Reshaping a nanobody against a Fusobacterium DNA-binding protein

A tryptophan near the end of the target chain stood out in a site otherwise rich in glutamates and leucines. The target was a DNA-binding protein from Fusobacterium, possibly just one domain of it, and the binder was a 115-residue nanobody. All structures and outcomes here were computed, so even plausible effects on binding remain unmeasured predictions.

Target sequence: MVNIQNPTELYILKRLKELSEEDQLLAEEMVRSLGEWCRVEEVASYLKKSTRSIYQRIANDEIISRHYGNSVIIFTRSLIFILEKRENWKRSK

Starting nanobody: EVQLVESGGGLVQAGESLRLSCAASGSISSLILFGWYRQPPGKQREGVAAISTSDKAKYAESVKGRFAISKANAKNTVYLQMNSLRPEDTAVYYCKVSNLSTAYWGQGTQVTVSS

Predicted complex (target, then binder):
């Protein structure tokens, strides 16, 4: 489904095939919420980030995007690589 | 703020079963992943099983067919049914839950399987 347009996209797609079990589930949950491709405003709302920050990620080639008509759409699974996850150890103590 | 309470560990003989429970409380509405990890003696912690809010589950190869993860949403509790236990399943088992930004870990429960 994704036509590779540059080496950065190839790298992202390769890393997607190597996700851990946990990250595979996370990517699948994002797709269930947003679809395989989604709009920038949907990503911004979902991640609780500004649309400006999402466009910066696109400009930095951190995620896969395409123009579809007059819209920019994002390959949802590639969002896994821009999540800012923290671990809170000892919270149950 | 999420609090986790684990239970169900203990000492059993090879071939027996145990069920681990992990009750989550606090700010739990945003949680999307629920899982169990284990740390065998002298080894690094490893993933055992995970389940999503849509009830999709994944397992480590070493436990497929023997372990089953499930959730009781009304109780905000995640279970790990461990059947056909082997001595190599001996470990401290940890519950882990997460949303998009934060993961929370339980304190762990000891499972010991004697031969």

Numbering runs sequentially along each chain, without an antibody scheme. The tryptophan, target Trp89, lay against nanobody framework residues Arg45 and Trp105. It belonged to a short strand, Arg86 to Trp89, that paired with the backbone of the nanobody's CDR3 loop. CDR1 and CDR2 faced a target helix running through Glu21 to Met30. Each round made two substitutions in the nanobody and compared the result with the current lead, initially the starting design.

Round 1 made Leu100Phe and Tyr104Phe in CDR3, where the leucine touched target Tyr46 and the tyrosine rested against target Asn88. The pair was predicted to impair binding severely. Phe100 reached target Leu26, Met30, Tyr46 and Leu83, but Phe104 found no steady partner, and the backbone hydrogen bonds to the target strand disappeared. Losing that pairing probably outweighed the added hydrophobic contact.

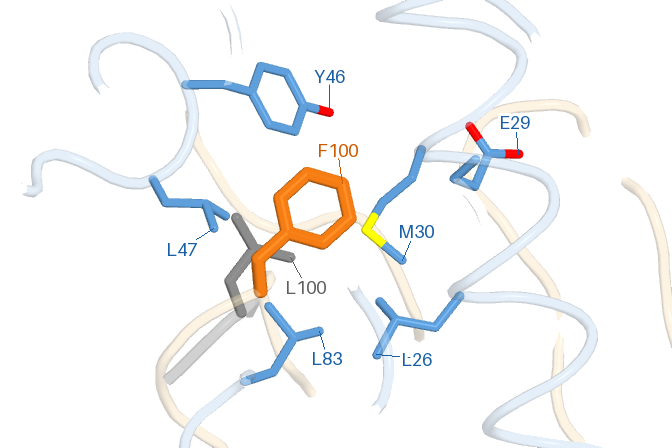
Leu100Phe near target Leu26, Met30, Tyr46 and Leu83, with the old side chain in gray, the new one in orange and target residues in blue. Throughout, dashed lines are the polar contacts of just the one model drawn; a bond that most other predictions lack is treated as absent in the text.

Round 2 combined Ala50Ser, at a CDR2 residue that grazed target Leu25, with Tyr104Lys, again replacing the ring beside target Asn88. This was a far poorer predicted binder. It could not be placed reliably on the target, so there were no contacts to interpret, although both rounds so far had removed Tyr104.

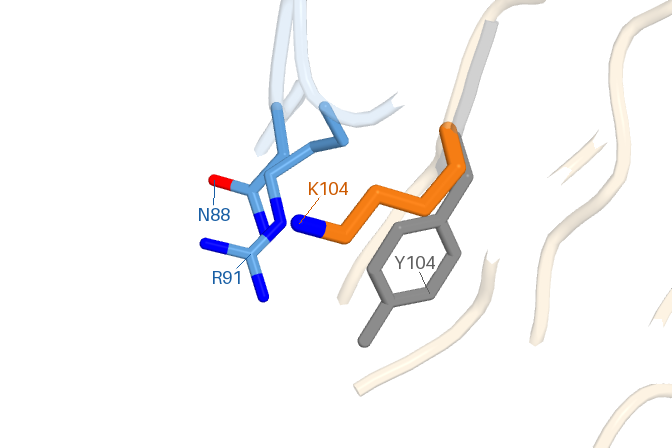
Tyr104Lys, laid onto the earlier design's pose, near target Asn88 and Arg91.

In round 3, Ser54Asp and Lys56Asn changed CDR2. Ser54 had hydrogen-bonded to target Glu29 and touched target Arg32, while Lys56 brushed target Leu25. Binding was predicted to suffer. Asp54 formed a salt bridge with Arg32 but sat close to the equally negative Glu29, which lost its hold on binder Ser52. Asn56 made only glancing contacts. Repulsion may have contributed in this pose, as may the loss of a lysine facing an acidic helix.

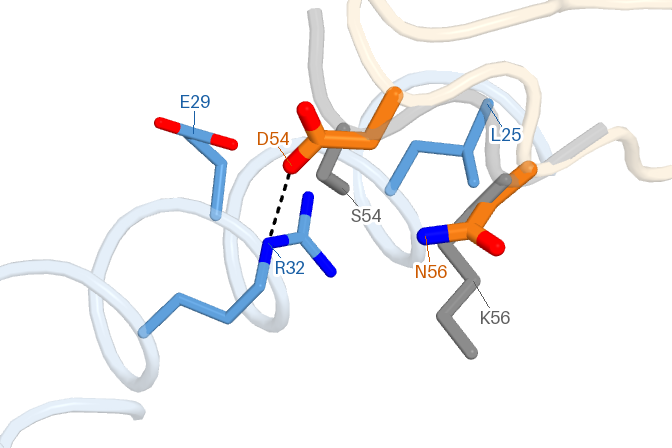
Ser54Asp and Lys56Asn near target Leu25, Glu29 and Arg32.

Round 4 tried Ser101Ile and Tyr104Asn. Ser101 had shared a backbone hydrogen bond with target Arg86, and Tyr104 lay against target Asn88. The result was a poorer predicted binder. Ile101 merely skimmed target Glu84 and Lys85, without the backbone bond, and Asn104 held no lasting contact. Both positions thus gave up an interaction with the strand, which plausibly explained the decline.

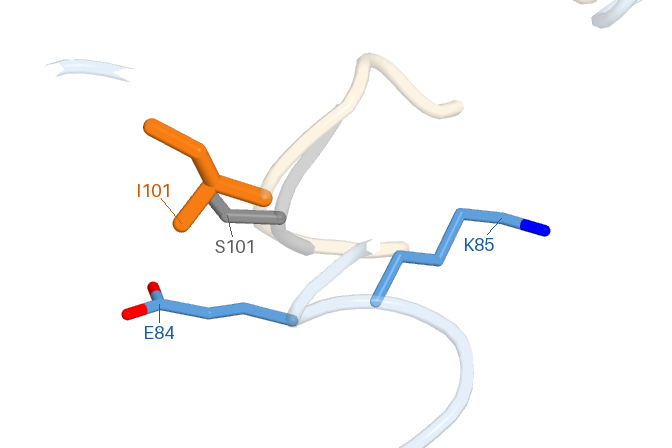
Ser101Ile near target Glu84 and Lys85.

Round 5 paired Ser54Asp with Lys58Gln in CDR2. Besides the serine's contacts with target Glu29 and Arg32, this involved a lysine lying across target Glu21, Gln24 and Leu25 and hydrogen-bonding to Gln24. The substitutions were predicted to impair binding greatly, and no trustworthy pose emerged. Adding a negative charge while removing a positive one may have suited the glutamate-rich helix poorly.

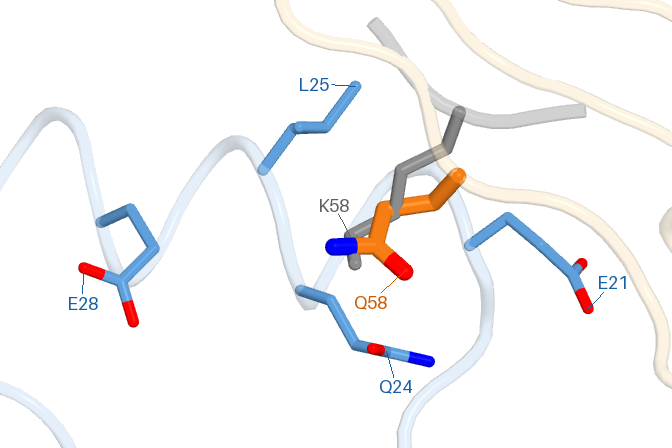
Lys58Gln near target Glu21, Gln24, Leu25 and Glu28.

Round 6 introduced Ser52Met and Tyr59Asn in CDR2, where Ser52 hydrogen-bonded to target Glu29 and Tyr59 just reached target Glu21. Predicted binding was essentially unchanged, so the current lead stayed. Met52 leaned on target Leu25 and Glu29, Asn59 remained marginal, and binder Ala50 and Lys56 gained contacts with the helix. The hydrogen bonds from CDR2 to Glu29 vanished, suggesting that packing could stand in for them.

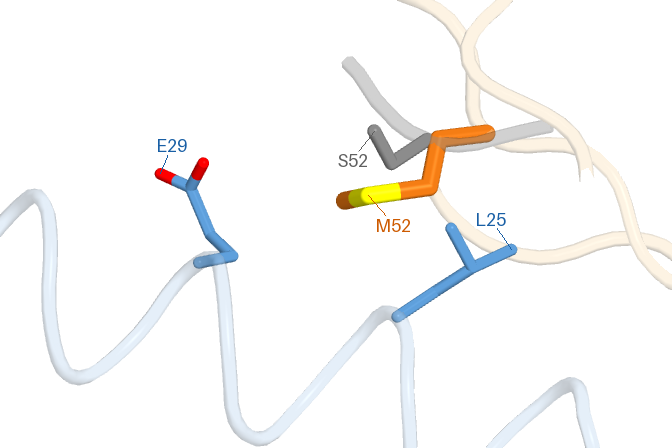
Ser52Met near target Leu25 and Glu29.

Thr53Lys in CDR2 and Lys96Arg in CDR3 came in round 7. The threonine had hydrogen-bonded to target Glu29, and the lysine formed a salt bridge with target Glu22. The variant was neither a better nor a poorer predicted binder. Arg96 bridged both Glu22 and target Glu87, but Lys53 hardly met Glu29, and binder Ala103 and Trp105 no longer pressed against Glu87. Gains and losses appeared to cancel.

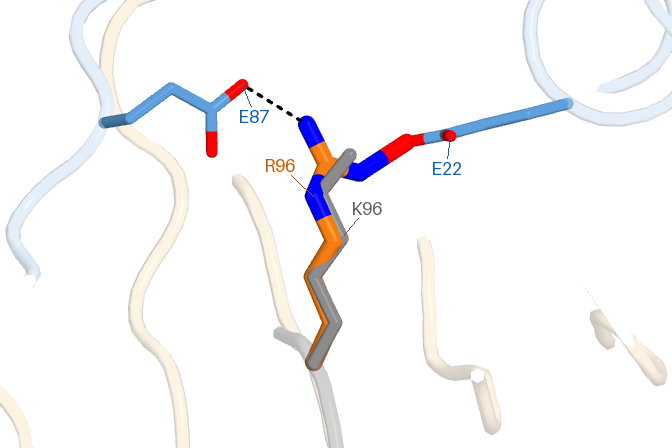
Lys96Arg near target Glu22 and Glu87.

Round 8 made Leu100Gly and Thr102Arg, replacing CDR3 side chains that touched target Tyr46 and Asn88, respectively. Binding was predicted to be much impaired, and the complex had no dependable arrangement. Glycine would remove the hydrophobic contact and loosen the loop, while arginine would add bulk and charge beside the strand. Either could have been responsible.

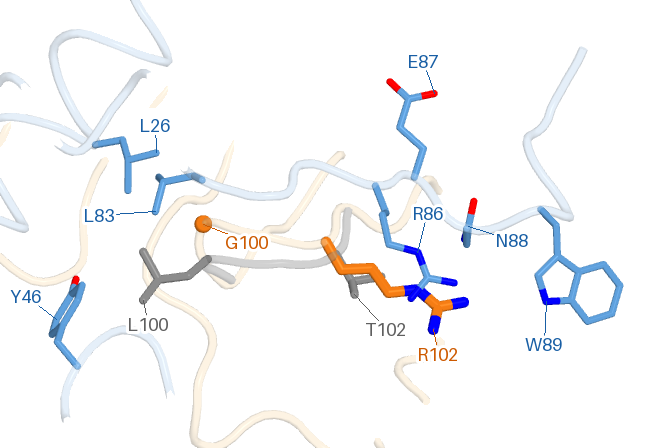
Leu100Gly and Thr102Arg near target Leu26, Tyr46, Leu83 and Arg86 to Trp89.

Round 9 tested Lys58Asn and Ala103Thr. Lys58 spanned target Glu21, Gln24 and Leu25, while Ala103 touched target Glu87 and made backbone hydrogen bonds with Arg86 and Asn88. This gave a poorer predicted binder. Thr103 kept the alanine's interactions, though binder Trp105 lost its packing against Glu87. Asn58 touched Glu21 and Leu25 and bonded to the Glu21 backbone, but missed Gln24. The lysine's reach and charge may have mattered.

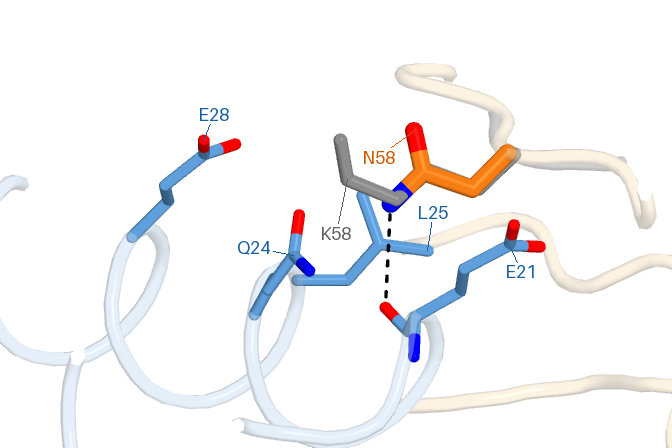
Lys58Asn near target Glu21, Gln24, Leu25 and Glu28.

In round 10, Ile51Thr altered a CDR2 residue in faint contact with target Leu25, and Ser54Ile replaced the serine beside target Glu29 and Arg32. The pair was predicted to impair binding sharply. With no credible pose, the cause was uncertain. Position 51 usually points into a nanobody's core, where threonine might unsettle the loop, and Ile54 would bring a greasy side chain to a charged patch.

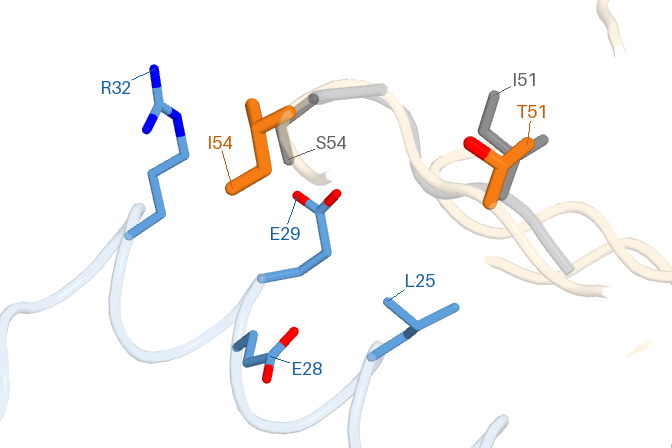
Ser54Ile and Ile51Thr near target Leu25, Glu28, Glu29 and Arg32.

Round 11 brought Leu100Glu and Ala103Leu, at the leucine touching target Tyr46 and the alanine paired with the target strand. A poorer predicted binder resulted. Glu100 contacted target Tyr46 and Leu83, while Leu103 kept the backbone bonds and touched target Lys85 and Glu87. Contacts survived, so the cost may have come from placing a carboxylate among hydrophobic residues or from extra bulk beside the strand.

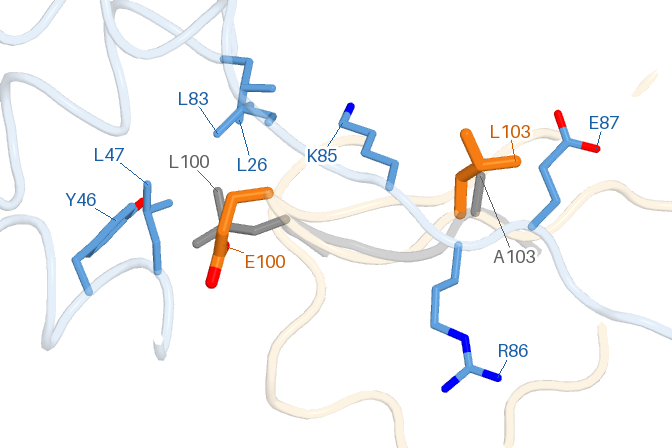
Leu100Glu and Ala103Leu near target Tyr46, Leu83, Lys85 and Glu87.

Round 12 made Ser98Asn and Leu100Ile in CDR3. Ser98 lay at the fringe of target Glu22 and Lys85, and Leu100 met target Tyr46. These too were predicted to impair binding. Asn98 stayed peripheral and Ile100 reached target Leu26, Met30, Tyr46 and Leu83, but the pose shifted, parting binder Leu33 from Leu26 and binder Ala103 from target Glu87. Contact gained at one position seemed to be paid for elsewhere.

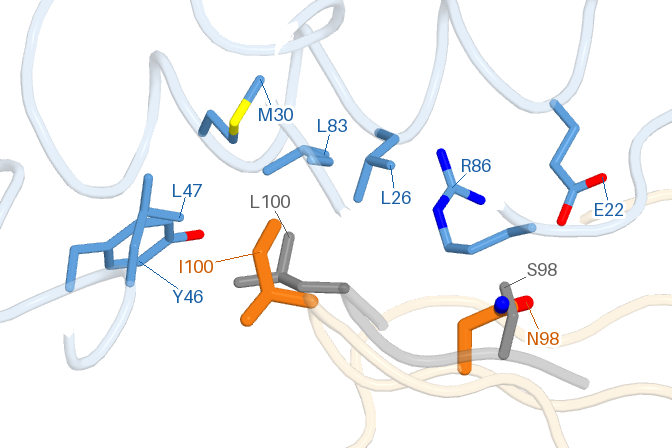
Leu100Ile and Ser98Asn near target Glu22, Leu26, Met30, Tyr46 and Leu83.

Round 13 exchanged both CDR2 lysines through Lys56Ile and Lys58Val. The first had skimmed target Leu25, and the second covered target Glu21, Gln24 and Leu25. The variant was a poorer predicted binder. Ile56 settled against Leu25, but Val58 retained only Glu21, and packing against target Glu87 was lost. Short hydrophobic side chains apparently could not replace long, positive ones along this acidic helix.

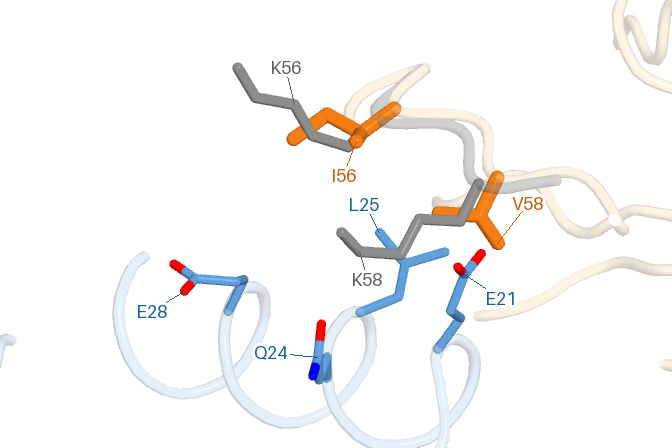
Lys58Val and Lys56Ile near target Glu21, Gln24, Leu25 and Glu28.

Round 14 combined Ile32Leu, at a CDR1 residue resting on target Leu26, with Ser101Phe, at the serine whose backbone bonded to target Arg86. The pair was predicted to improve binding, and both substitutions passed into the current lead. Phe101 kept the backbone bond and laid its ring against target Leu47 and Lys48, while Leu32 only brushed Leu26. Unlike the earlier isoleucine, the ring added a surface without sacrificing strand pairing, a likely though unisolated source of the gain.

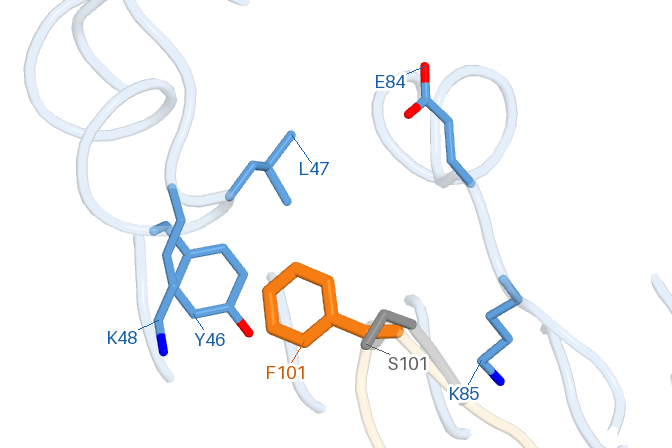
Ser101Phe near target Tyr46, Leu47, Lys48, Glu84 and Lys85.

Round 15 revisited Ser54Asp and Tyr59Asn, now together. Ser54 still met target Glu29 and Arg32, and Tyr59 grazed target Glu21. Predicted binding stayed about level, and neither was kept. Both new side chains made only light contact, and CDR2 lost its bonds to Glu29 while binder Ala50 gained target Glu21 and Glu22. Aspartate at 54 was therefore tolerable here, perhaps because it avoided Glu29.

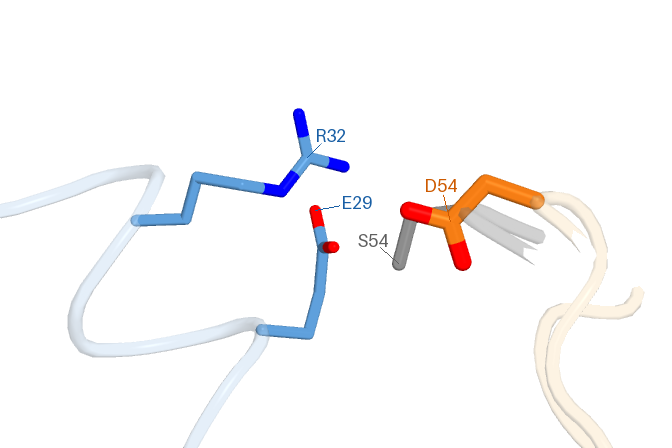
Ser54Asp near target Glu29 and Arg32.

Round 16 tried Ser52Asn and Lys96Arg, replacing a hydrogen-bond partner of target Glu29 and a salt-bridge partner of target Glu22. This was a much poorer predicted binder. Asn52 kept the bond and added target Leu25, while Arg96 bridged Glu22 and target Glu87 but approached the positive target Lys85. That repulsion might have hurt, yet Arg96 had been tolerated in round 7, and the contacts did not explain so large a drop.

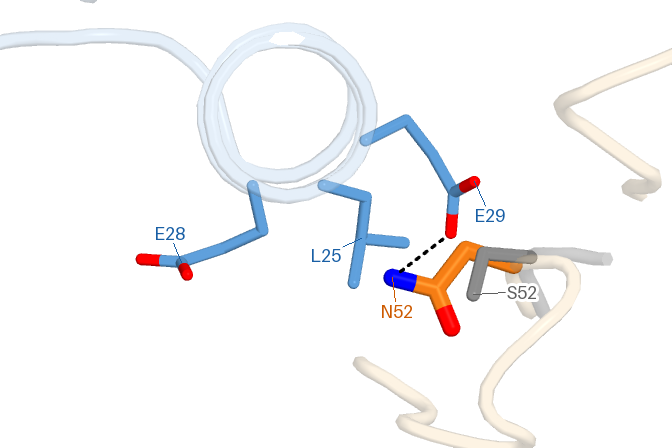
Ser52Asn near target Leu25, Glu28 and Glu29.

In round 17 came Ser98Tyr and Leu100Glu. In the current lead, Ser98 hydrogen-bonded to target Lys85, and Leu100 touched target Met30 and Tyr46. The substitutions were predicted to impair binding heavily, leaving no reliable pose. Glutamate again introduced charge at a hydrophobic patch, and tyrosine may have been too large for the serine's place.

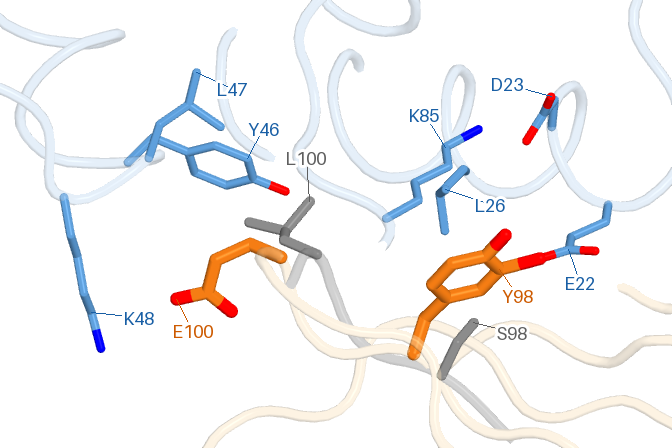
Leu100Glu and Ser98Tyr near target Glu22, Leu26, Tyr46 and Lys85.

Round 18 joined Leu33Val in CDR1 with Ser52Asn. Leu33 sat against target Glu22, Leu25 and Leu26, and Ser52 bonded to target Glu29. The result was a better predicted binder and became the current lead. Val33 kept the leucine's partners, Asn52 rested on Leu25, and binder Leu32 and Ala50 gained contacts with the helix as the CDR2 bonds to Glu29 disappeared. The smaller valine may have let the helix seat differently. Given round 16, the effect of Asn52 seemed to depend on its company.

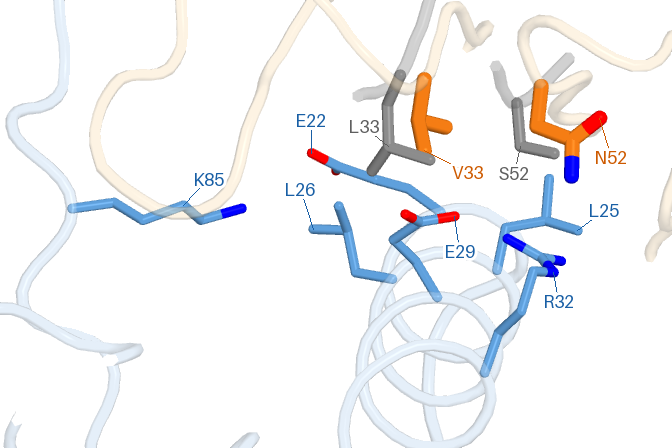
Leu33Val and Ser52Asn near target Glu22, Leu25, Leu26 and Glu29.

Round 19 made Leu100Phe and Ala103Gly, where the leucine touched target Met30 and Tyr46 and the alanine's backbone bonded to target Arg86 and Asn88. Binding was predicted to improve, and both were kept. Phe100 nestled among target Leu26, Glu29, Met30, Tyr46, Leu47 and Leu83, Gly103 preserved the strand pairing, and binder Lys96 gained a salt bridge with target Glu87. Unlike in round 1, Tyr104 was present and the pairing survived, which probably allowed the larger ring to help.

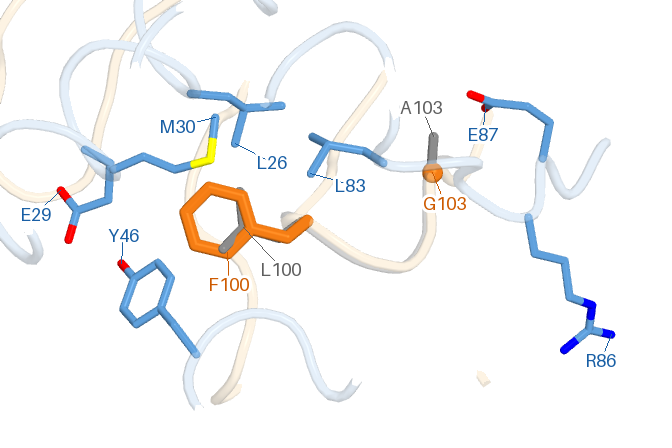
Leu100Phe and Ala103Gly near target Leu26, Met30, Tyr46, Leu83, Arg86 and Glu87.

That design was the best overall, carrying Ile32Leu, Leu33Val, Ser52Asn, Leu100Phe, Ser101Phe and Ala103Gly. It was a far better predicted binder than the start, with a confidently modelled interface.

Final nanobody: EVQLVESGGGLVQAGESLRLSCAASGSISSLLVFGWYRQPPGKQREGVAAINTSDKAKYAESVKGRFAISKANAKNTVYLQMNSLRPEDTAVYYCKVSNFFTGYWGQGTQVTVSS

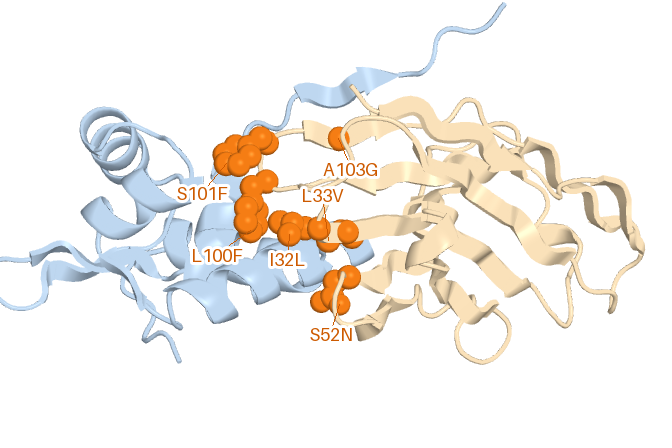
The whole final complex, with the target in pale blue, the binder in pale orange and side chains that differ from the start as orange spheres.

For this target, the predictions favored a CDR3 that paired its backbone with target Arg86 and Asn88 while presenting two aromatic rings. Binder Phe100 filled the hydrophobic patch around target Leu26, Met30, Tyr46 and Leu83, and Phe101 covered target Leu47 and Lys48. A small residue at 103 and tyrosine at 104 accompanied that pairing, with framework Arg45 and Trp105 against target Trp89.

Along the helix, they favored modest hydrophobic side chains at binder positions 32 and 33 for target Leu25 and Leu26, and positive charges for the glutamates. In the final model, binder Lys56 and Lys58 formed salt bridges with target Glu28, and Lys96 with target Glu22 and Glu87. Hydrogen bonds to target Glu29 appeared dispensable. The predictions argued against replacing Tyr104 or the CDR2 lysines, putting glycine or glutamate at 100, or gaining contacts at the expense of strand pairing. Because substitutions always came in pairs, each of these preferences remained an inference.